Side-chain changes in a nanobody against a DinB-like protein

The target is a bacterial protein containing a DinB-like domain, and the binder is a 118-residue nanobody. The structures and binding outcomes described here are all computational predictions, not experimental measurements.

Target sequence: MSDIALFRVLLLHIGAIRQTVSRFSCYFGEMEPWLSGTLTGVHPVPRAVLHCFEQARADLDSWTAGLTPEQLWARPLGLGPAGFHIRHAARSIDRLFTYVQGGLLDEAQMHLLGTEMEAGASREELLDEFGRVTGRVSEQLRALDPAKLEEARGVGRKQLPSTVAGLLIHIAEHTQRHVGEAIVTVRVLKAL

Starting nanobody: EVQLQESGGGLVQAGGSLRLSCAASGSTSSILRMGWYRQAPGKQREVVAVIFDSGSTKYVDSVKGRFTISRDNAKNTVYLQMNSLKPEDTAVYYCNVIVDDPYPYAEWGKGTLVTVSS

Predicted starting complex, target first:
């Protein structure tokens, strides 16, 4: 039975349907960015990355609300800390975008990589760093010349073959992977 | 893959010296940076000194002038010469490398204990 059909049936039996109506209202009221009809002036590939950043930030805002640094850096059941995944996602976006631009990592980026596991950052510090990195990269994506999307790029010192478009898709994939790991870690933490 | 092996830790009196070594093996041509971190009892792990493949170095302020990081590229080994040691230098010292293979990541040694007695 479809959720729409169930919803209409329950409306006819008012007393018991408030929970079902609430679920449908939440479902229909929370439009995911990729379905929003926004950013139509941006090429579909960088647009998808921009929508990925919007979704990632919304998920992080929601799932980390009220968490202390102790909770963010806990390792429930031996999982990597949620704080690590948030930080790693942000710093990986920065590093991967360096490859989009045809560069190699600099000393500051290597220092930041080496400190990803240092515990103690607050929710505000982690989300601020995520917002700064995604904001800066988003400005570059809005200005990206679409003719560059098929250009070859080397990844790392080995110069493994990729493209501008391939790296952009990987940025979105990698970001959502680590946001998902952060969410699961928070859910495990709250269930214990 | 890169494997790290620390050595050189031990017990030393205040004012004394120790030299830590960390030998890297495996895919060592991909190492971008080597360094030392430390963790004192009840404290967060902190950076002590790093050396980049460019030869550039950085130190935490509390060790400047007392500790020297150096690198033997032929042996893929990083050293930390620790002079004028103080009791507050007591910690587990961890070797760290940044490896770019195929992506950048950090690799850590298991640590070596340095105890500075007063």
């Amino acid at each position: 039975m479809s959720d729409i059909a169930l919803f209409r049936v329950l409306l006819l039996h008012i007393g018991a349907i408030r929970q079902t109506v609430s679920r449908f209202s939440c479902y229909f009221g929370e439009m995911e960015p990729w379905l929003s009809g926004t950013l139509t002036g941006v090429h579909p590939v960088p647009r998808a990355v921009l929508h990925c950043f919007e979704q990632a930030r919304a998920d992080l805002d929601s799932w980390t609300a009220g968490l202390t640094p102790e909770q963010l850096w806990a390792r429930p059941l031996g999982l990597g800390p949620a704080g690590f995944h948030i930080r790693h996602a942000a710093r990986s976006i920065d590093r991967l975008f360096t490859y989009v631009q045809g560069g190699l990592l600099d000393e500051a980026q290597m220092h930041l990589l080496g400190t990803e596991m240092e515990a103690g950052a607050s929710r505000e510090e982690l989300l601020d760093e995520f917002g700064r990195v995604t904001g800066r990269v988003s400005e570059q994506l809005r200005a990206l010349d679409p003719a560059k999307l098929e250009e070859a790029r080397g990844v790392g010192r080995k110069q493994l073959p990729s493209t501008v478009a391939g790296l952009l898709i990987h940025i979105a994939e990698h970001t959502q992977r680590h946001v998902g790991e952060a969410i699961v870690t928070v859910r495990v933490l709250k269930a214990l | 893959e890169v494997q790290l092996q620390e050595s050189g830790g031990g017990l030393v009196q205040a004012g004394g010296s120790l030299r830590l070594s960390c030998a890297a093996s495996g895919s060592t041509s991909s190492i971008l940076r080597m360094g030392w971190y430390r963790q004192a009892p009840g404290k967060q792990r902190e950076v002590v000194a790093v050396i980049f493949d460019s030869g550039s170095t950085k130190y935490v302020d509390s060790v400047k002038g007392r500790f020297t990081i150096s690198r033997d590229n032929a042996k893929n080994t990083v050293y930390l010469q620790m002079n004028s040691l103080k009791p507050e230098d007591t910690a587990v010292y961890y070797c760290n490398v940044i490896v770019d293979d195929p992506y950048p990541y950090a690799e850590w040694g298991k640590g070596t204990l340095v105890t500075v007695s007063s």

The site combines a helical surface, including target E107, M110, H111, L113 and G114, with nearby loops and the strand-and-loop segment from V155 to L160. Residues are numbered sequentially along each chain, without an antibody numbering scheme. Each step changes the working design, the best found up to that point, and is compared with it.

Step 1. The changes are R33M+D53E. Binder R33, in CDR1, only grazes target M110, H111 and G114, while D53, in CDR2, forms a salt bridge with target R157. The pair ranks far higher and becomes the working design. M33 packs against M110, E53 keeps the bridge, and binder P102 now meets target L160. Methionine probably suits the nonpolar M110 better than a charged arginine does, although the longer acid may also contribute.

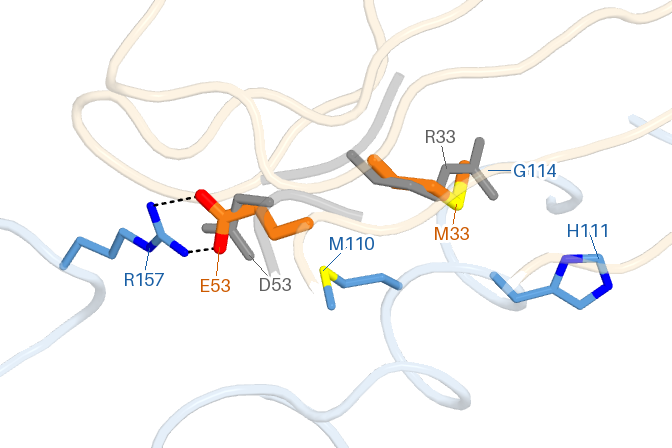
R33M+D53E beside target M110, H111, G114 and R157, with old side chains gray, new ones orange and target residues blue. Only one of the repeated predictions is pictured each time, with dashes for its possible hydrogen bonds; a bond that most other predictions lack is treated as absent in the text.

Step 2. P102Y replaces the CDR3 proline that rests on target L160. Predicted affinity is lower, and proline stays. The tyrosine still touches L160, and the binder even gains backbone hydrogen bonds to target R157, so the contacts do not explain the decline.

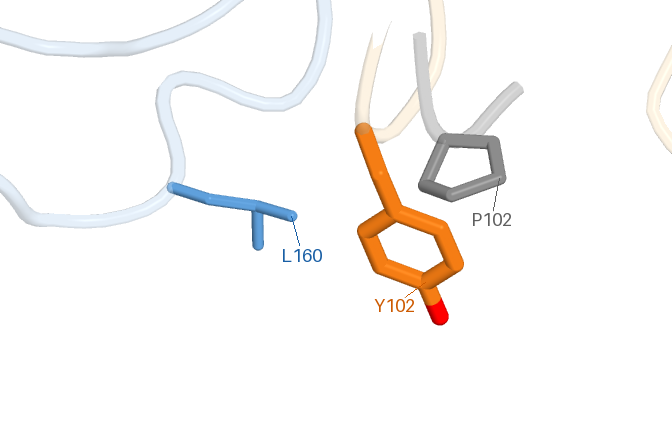
P102Y next to target L160.

Step 3. I98V shortens a CDR3 side chain that packs against target L113. The calculation favors the change, which is carried forward. Valine keeps the L113 contact, binder M33 and V50 now pack against target H111, and binder N96 forms a hydrogen bond to the backbone of target G114. Removing one carbon seems to let the surrounding residues settle closer to the helix.

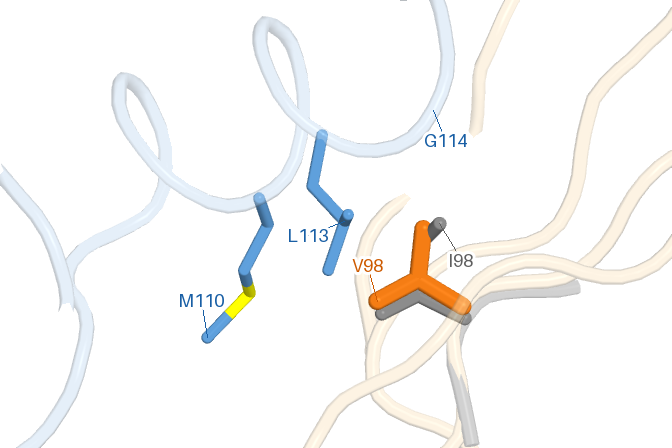
I98V with target M110, L113 and G114.

Step 4. F52M+V98I replaces the CDR2 phenylalanine lying against target E107 and M110 and restores isoleucine in place of the valine on target L113. This variant ranks far lower and is set aside. Both residues keep their partners, but the binder's V50 contact and N96 hydrogen bond disappear. That fits a reversal of step 3, and exchanging a flat ring for a flexible chain may add to the cost.

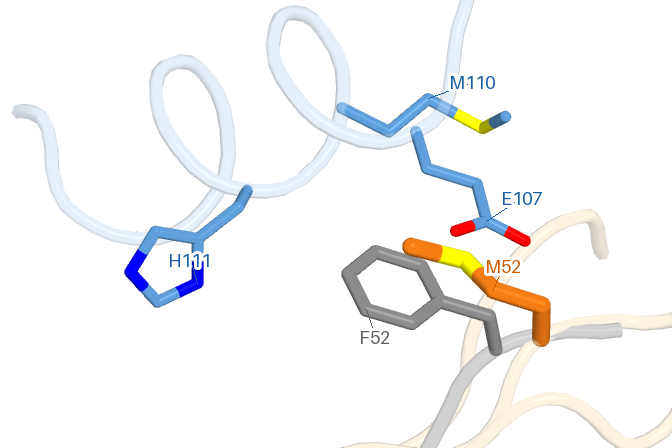
F52M near target E107, M110 and H111.

Step 5. In L32I+P102V, the CDR1 leucine being replaced touches target M110 and R157, and the proline touches target L160. The ranking is essentially unchanged, so the working design stands. I32 keeps the same partners, V102 also reaches target V155, and binder R45 pairs with target E118, but binder D100 loses its hold on target G156 and R157. Gains and losses may cancel here.

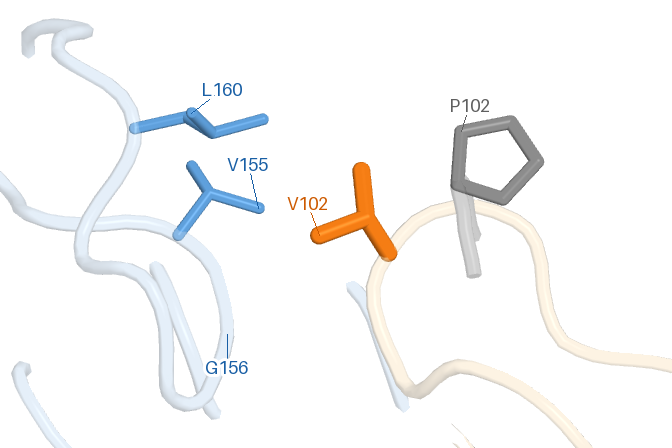
P102V with target V155, G156 and L160, the old binder superimposed on the new pose.

Step 6. K58Q+Y103L changes a CDR2 residue and a CDR3 residue, neither in steady contact with the target. Predicted affinity is higher, and both changes join the working design. Q58 only brushes target E107 and H111, and L103 brushes target V155. Elsewhere, binder R45 forms a salt bridge with target E118 and binder A106 packs against target G114, while binder P104 leaves target Y99. The benefit may be indirect and cannot be assigned to either change alone.

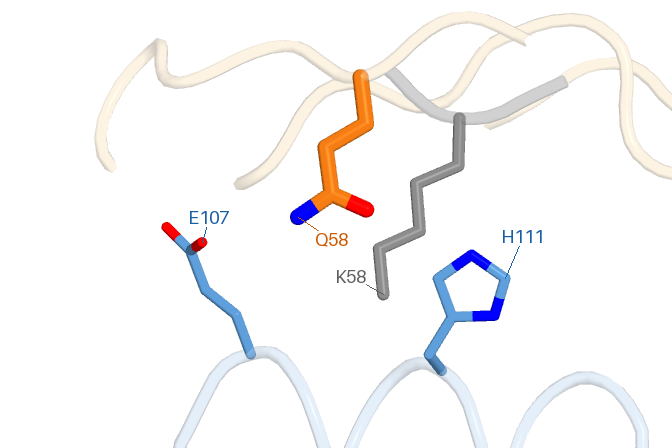
K58Q beside target E107 and H111.

Step 7. D100Q alters the CDR3 aspartate that packs against target R157 and hydrogen-bonds to its backbone. The change is disfavored by the calculation and is dropped. Glutamine instead bonds to target Y99 and touches G156, and binder M33 loses target H111. A short acid beside the positive arginine appears more useful than a longer, neutral group bonded elsewhere.

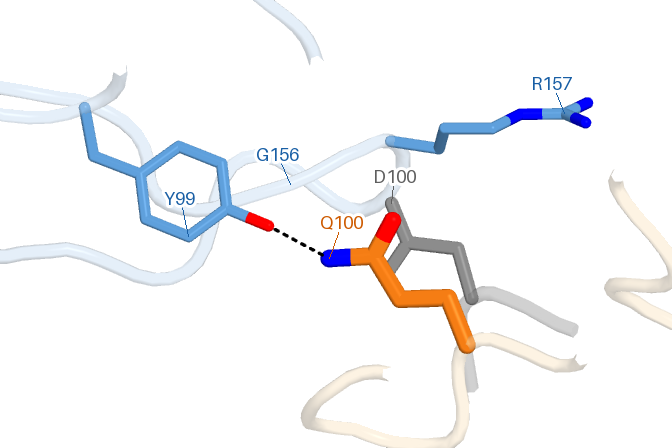
D100Q among target Y99, G156 and R157.

Step 8. P104M replaces the CDR3 proline that sits against target L105. Predicted affinity is much lower, so proline remains. Methionine reaches both L105 and L113 of the target, but the binder loses its M33 contact with M110, its R45 salt bridge and its N96 hydrogen bond. Proline restricts the backbone, and its compact ring may support a loop shape that a longer side chain disturbs.

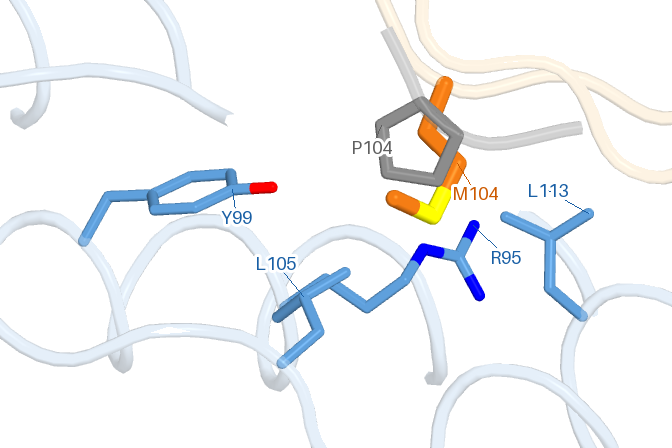
P104M with target R95, Y99, L105 and L113.

Step 9. L32I+D101E changes the leucine on target M110 and R157 and lengthens the CDR3 acid paired with target K158. The combination ranks far lower and is not kept. I32 retains its partners, and E101 both bridges to K158 and packs against it, yet binder N96 loses its bond to target G114. Preserving chemical character may not preserve the fit, though either change could be responsible.

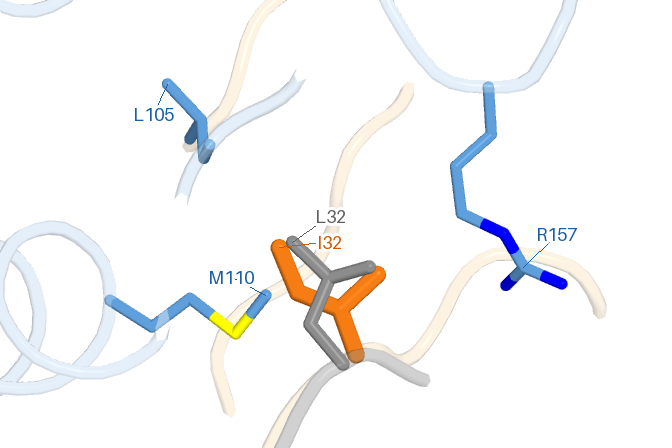
L32I near target L105, M110 and R157.

Step 10. V50N+S54K changes two CDR2 residues that make only glancing contact, V50 with target H111 and S54 with target E107. The result ranks lower, leaving the working design as it is. N50 forms a hydrogen bond to H111, while K54 finds no steady partner despite the nearby acid. The new bond may not repay the cost of taking a polar group out of water, but the lysine's effect is not separated.

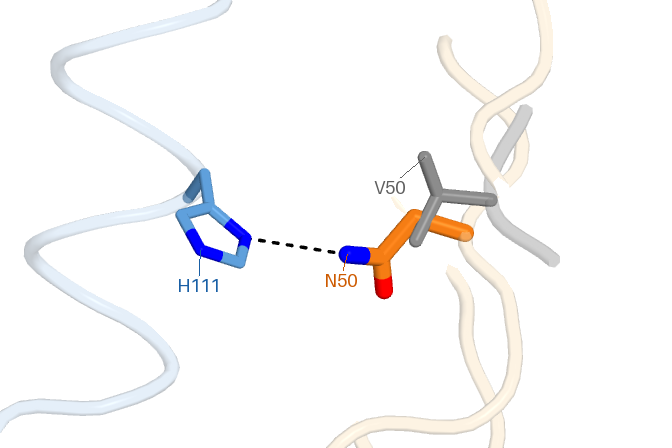
V50N next to target H111.

Step 11. P104L puts leucine in place of the proline against target L105. The calculation strongly disfavors it, and proline is retained. Like methionine in step 8, leucine touches target L105 and L113, this time with no loss of contacts elsewhere. Two larger hydrophobic residues thus give the same result, which suggests that proline's shape or rigidity matters more than added packing.

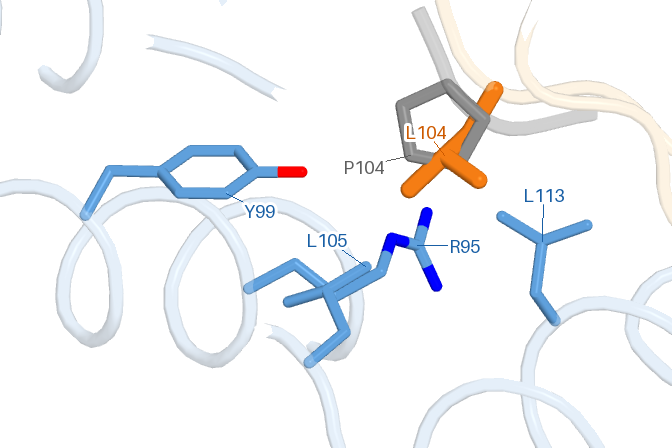
P104L with target R95, Y99, L105 and L113.

Step 12. E53R+Q58D reverses the charge of the residue bridged to target R157 and makes an acid of the glutamine that skims target E107 and H111. Predicted affinity is far lower, and neither change is adopted. R53 places a positive charge close to R157, D58 has no steady contact, and the binder's N96 hydrogen bond is lost. Turning attraction into repulsion is a likely cause, although D58 may share in it.

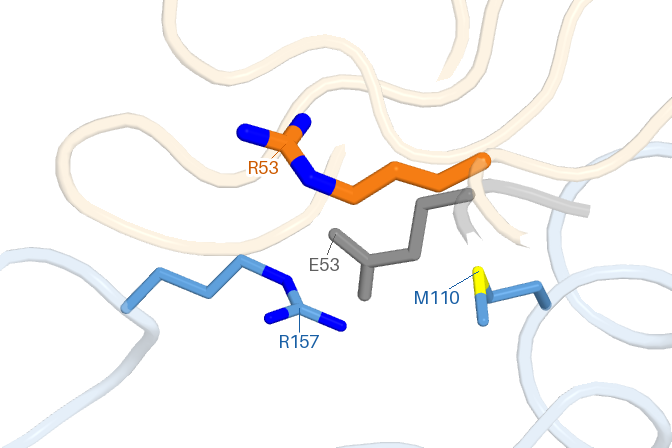
E53R beside target M110 and R157.

Step 13. L32M+D101Y replaces the leucine against target M110 and R157 and the aspartate paired with target K158. This pair ranks much lower and is discarded. M32 keeps the same neighbors, while Y101 packs against K158 without a salt bridge, and the binder's N96 bond is lost. The missing charge may matter, but step 9 kept it and also fared poorly, and both steps alter L32.

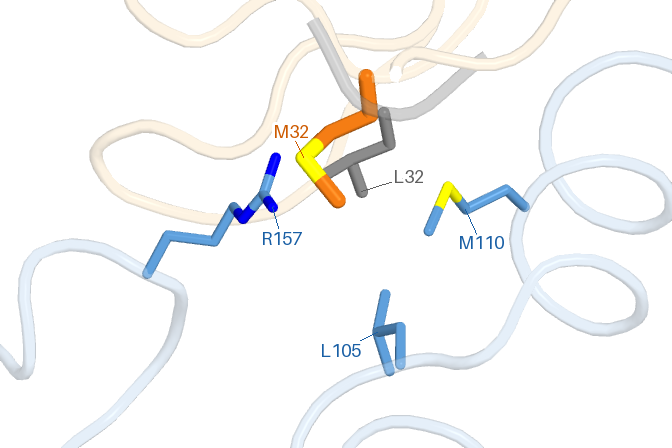
L32M near target L105, M110 and R157.

Step 14. M33Q+Q58D changes the methionine packed against target M110 and H111, together with the glutamine at the edge of target E107 and H111. The calculation heavily disfavors the variant, and the working design stays. Q33 touches M110 and bonds to the H111 backbone, while D58 has no steady partner. Binder F52 loses M110, and the R45 bridge and N96 bond disappear. A polar residue may suit this patch poorly, as step 1 suggests, but D58 could also be repelled by E107.

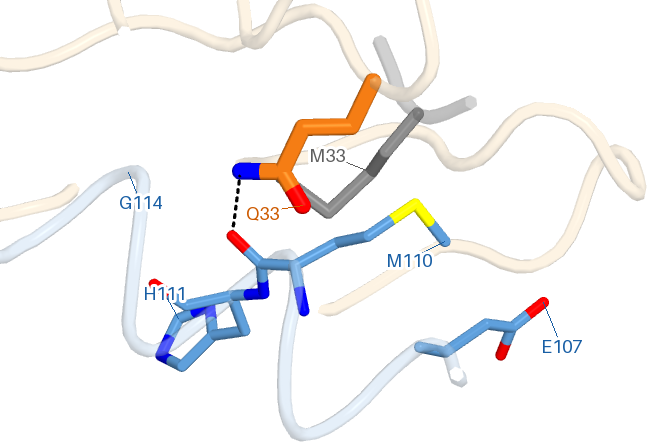
M33Q with target E107, M110, H111 and G114.

Step 15. F52I+D101F replaces the ring on target E107 and M110 and the acid bridged to target K158. Predicted affinity is much lower, so both original residues stay. I52 keeps the ring's partners, but F101 lies against target L160 instead of K158. The binder's R45 bridge, N96 bond and D100 packing are lost, and new contacts, including one from binder Y37 to the target G114 backbone, apparently fail to compensate.

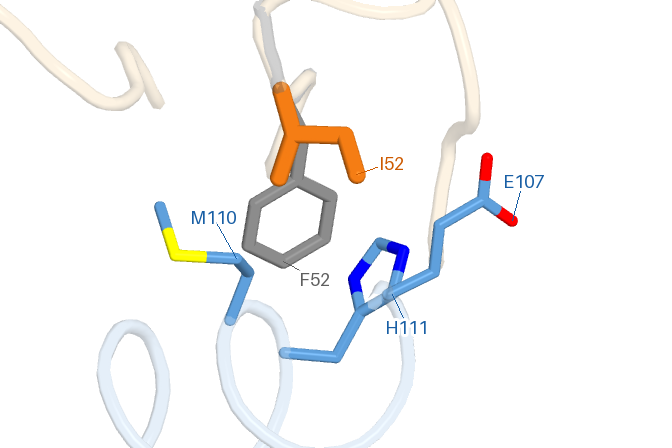
F52I with target E107, M110 and H111, the old binder superimposed on the new pose.

Step 16. L32I is now made alone, at the leucine touching target M110 and R157. It ranks far lower and is not carried forward. Isoleucine keeps both partners, yet the binder loses the R45 bridge and the N96 and A106 contacts with target G114. Branching nearer the backbone may shift how the nanobody sits. This change could account for step 9 by itself, and the neutral result of step 5 may reflect P102V or the earlier background.

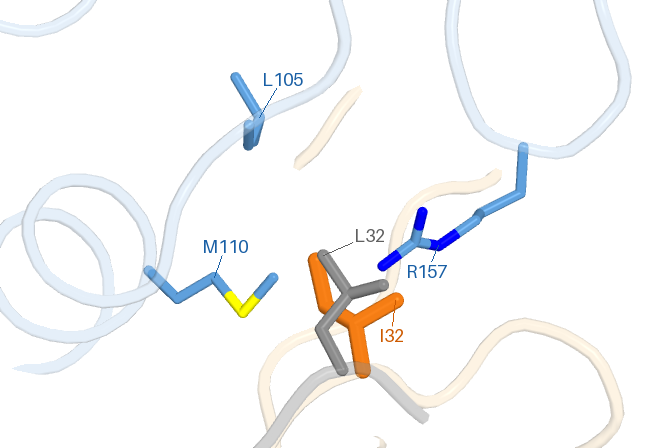
L32I beside target L105, M110 and R157.

Step 17. F52Y+D100I adds a hydroxyl to the ring on target E107 and M110 and replaces the aspartate bonded to the target R157 backbone. The pair is strongly disfavored and is dropped. The calculation finds no reliable binding arrangement, so new contacts cannot be described. Isoleucine cannot make the aspartate's side-chain hydrogen bond, which offers one possible explanation.

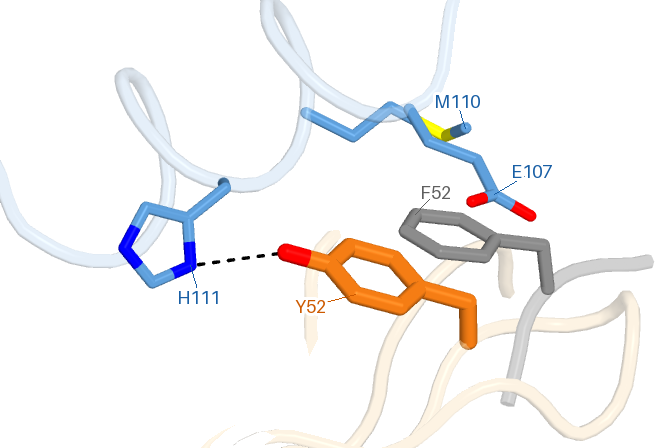
F52Y near target E107, M110 and H111.

Step 18. L32D+F52H puts polar residues in place of the leucine on target M110 and R157 and the phenylalanine on target E107 and M110. The variant ranks lower and is not adopted. D32 touches M110 and forms a salt bridge with R157, while H52 touches E107 and bonds to target H111. However, neither binder position 33 nor 52 now packs against M110, and the R45 bridge and D100 hydrogen bond are lost. The new polar contacts seem to repay only part of these losses.

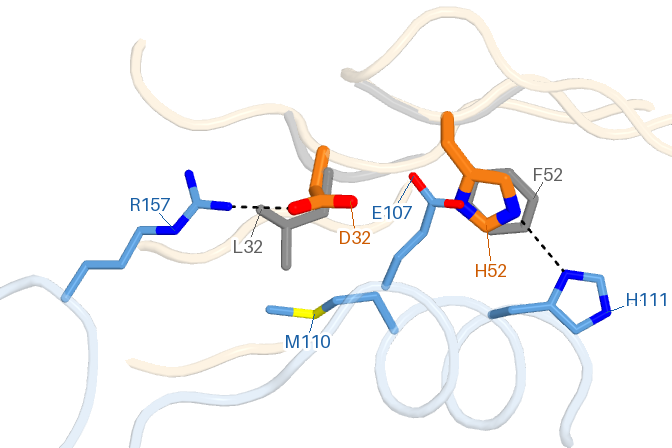
F52H and L32D with target E107, M110, H111 and R157, the old binder superimposed on the new pose.

The best design overall is the one reached in step 6, carrying R33M+D53E+K58Q+I98V+Y103L. It ranks far higher than the starting nanobody, and its interface is predicted with confidence.

Final nanobody: EVQLQESGGGLVQAGGSLRLSCAASGSTSSILMMGWYRQAPGKQREVVAVIFESGSTQYVDSVKGRFTISRDNAKNTVYLQMNSLKPEDTAVYYCNVVVDDPLPYAEWGKGTLVTVSS

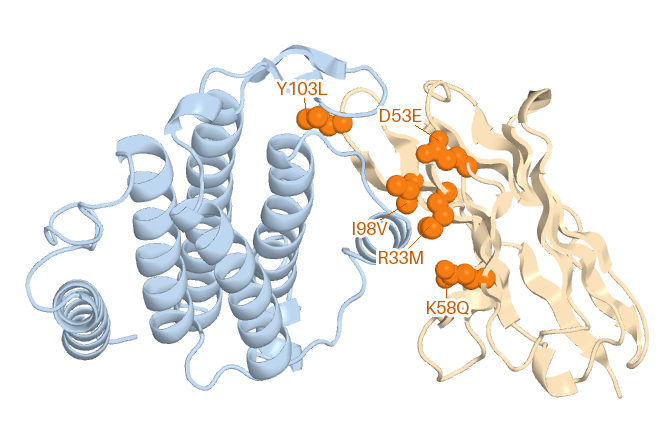
The whole final complex, with the target pale blue, the binder pale orange and side chains that differ from the start shown as orange spheres.

For this target, the predictions favor nonpolar packing around M110, supplied by binder L32, M33 and F52, together with a small valine at binder position 98 against target L113 and proline at 104 against target L105. They favor acids facing the target's basic loop, with binder E53 and D100 at R157 and D101 at K158. The evidence is most direct for L32, V98, D100 and P104, each tested by a single change. Positions 33, 52, 53 and 101 change only in pairs.

The favored arrangement also places binder N96 and A106 against target G114, binder Y37 against target T115, and binder R45 and W108 against target E118. Loss of the N96 hydrogen bond accompanies most of the large declines, making it a useful sign of fit. The predictions argue against isoleucine at binder positions 32 and 98 in the backgrounds where each is tested alone, larger hydrophobic residues at 104, tyrosine at 102, and probably a positive charge facing target R157. They also caution against accepting a new hydrogen bond or hydrophobic contact without checking what it displaces.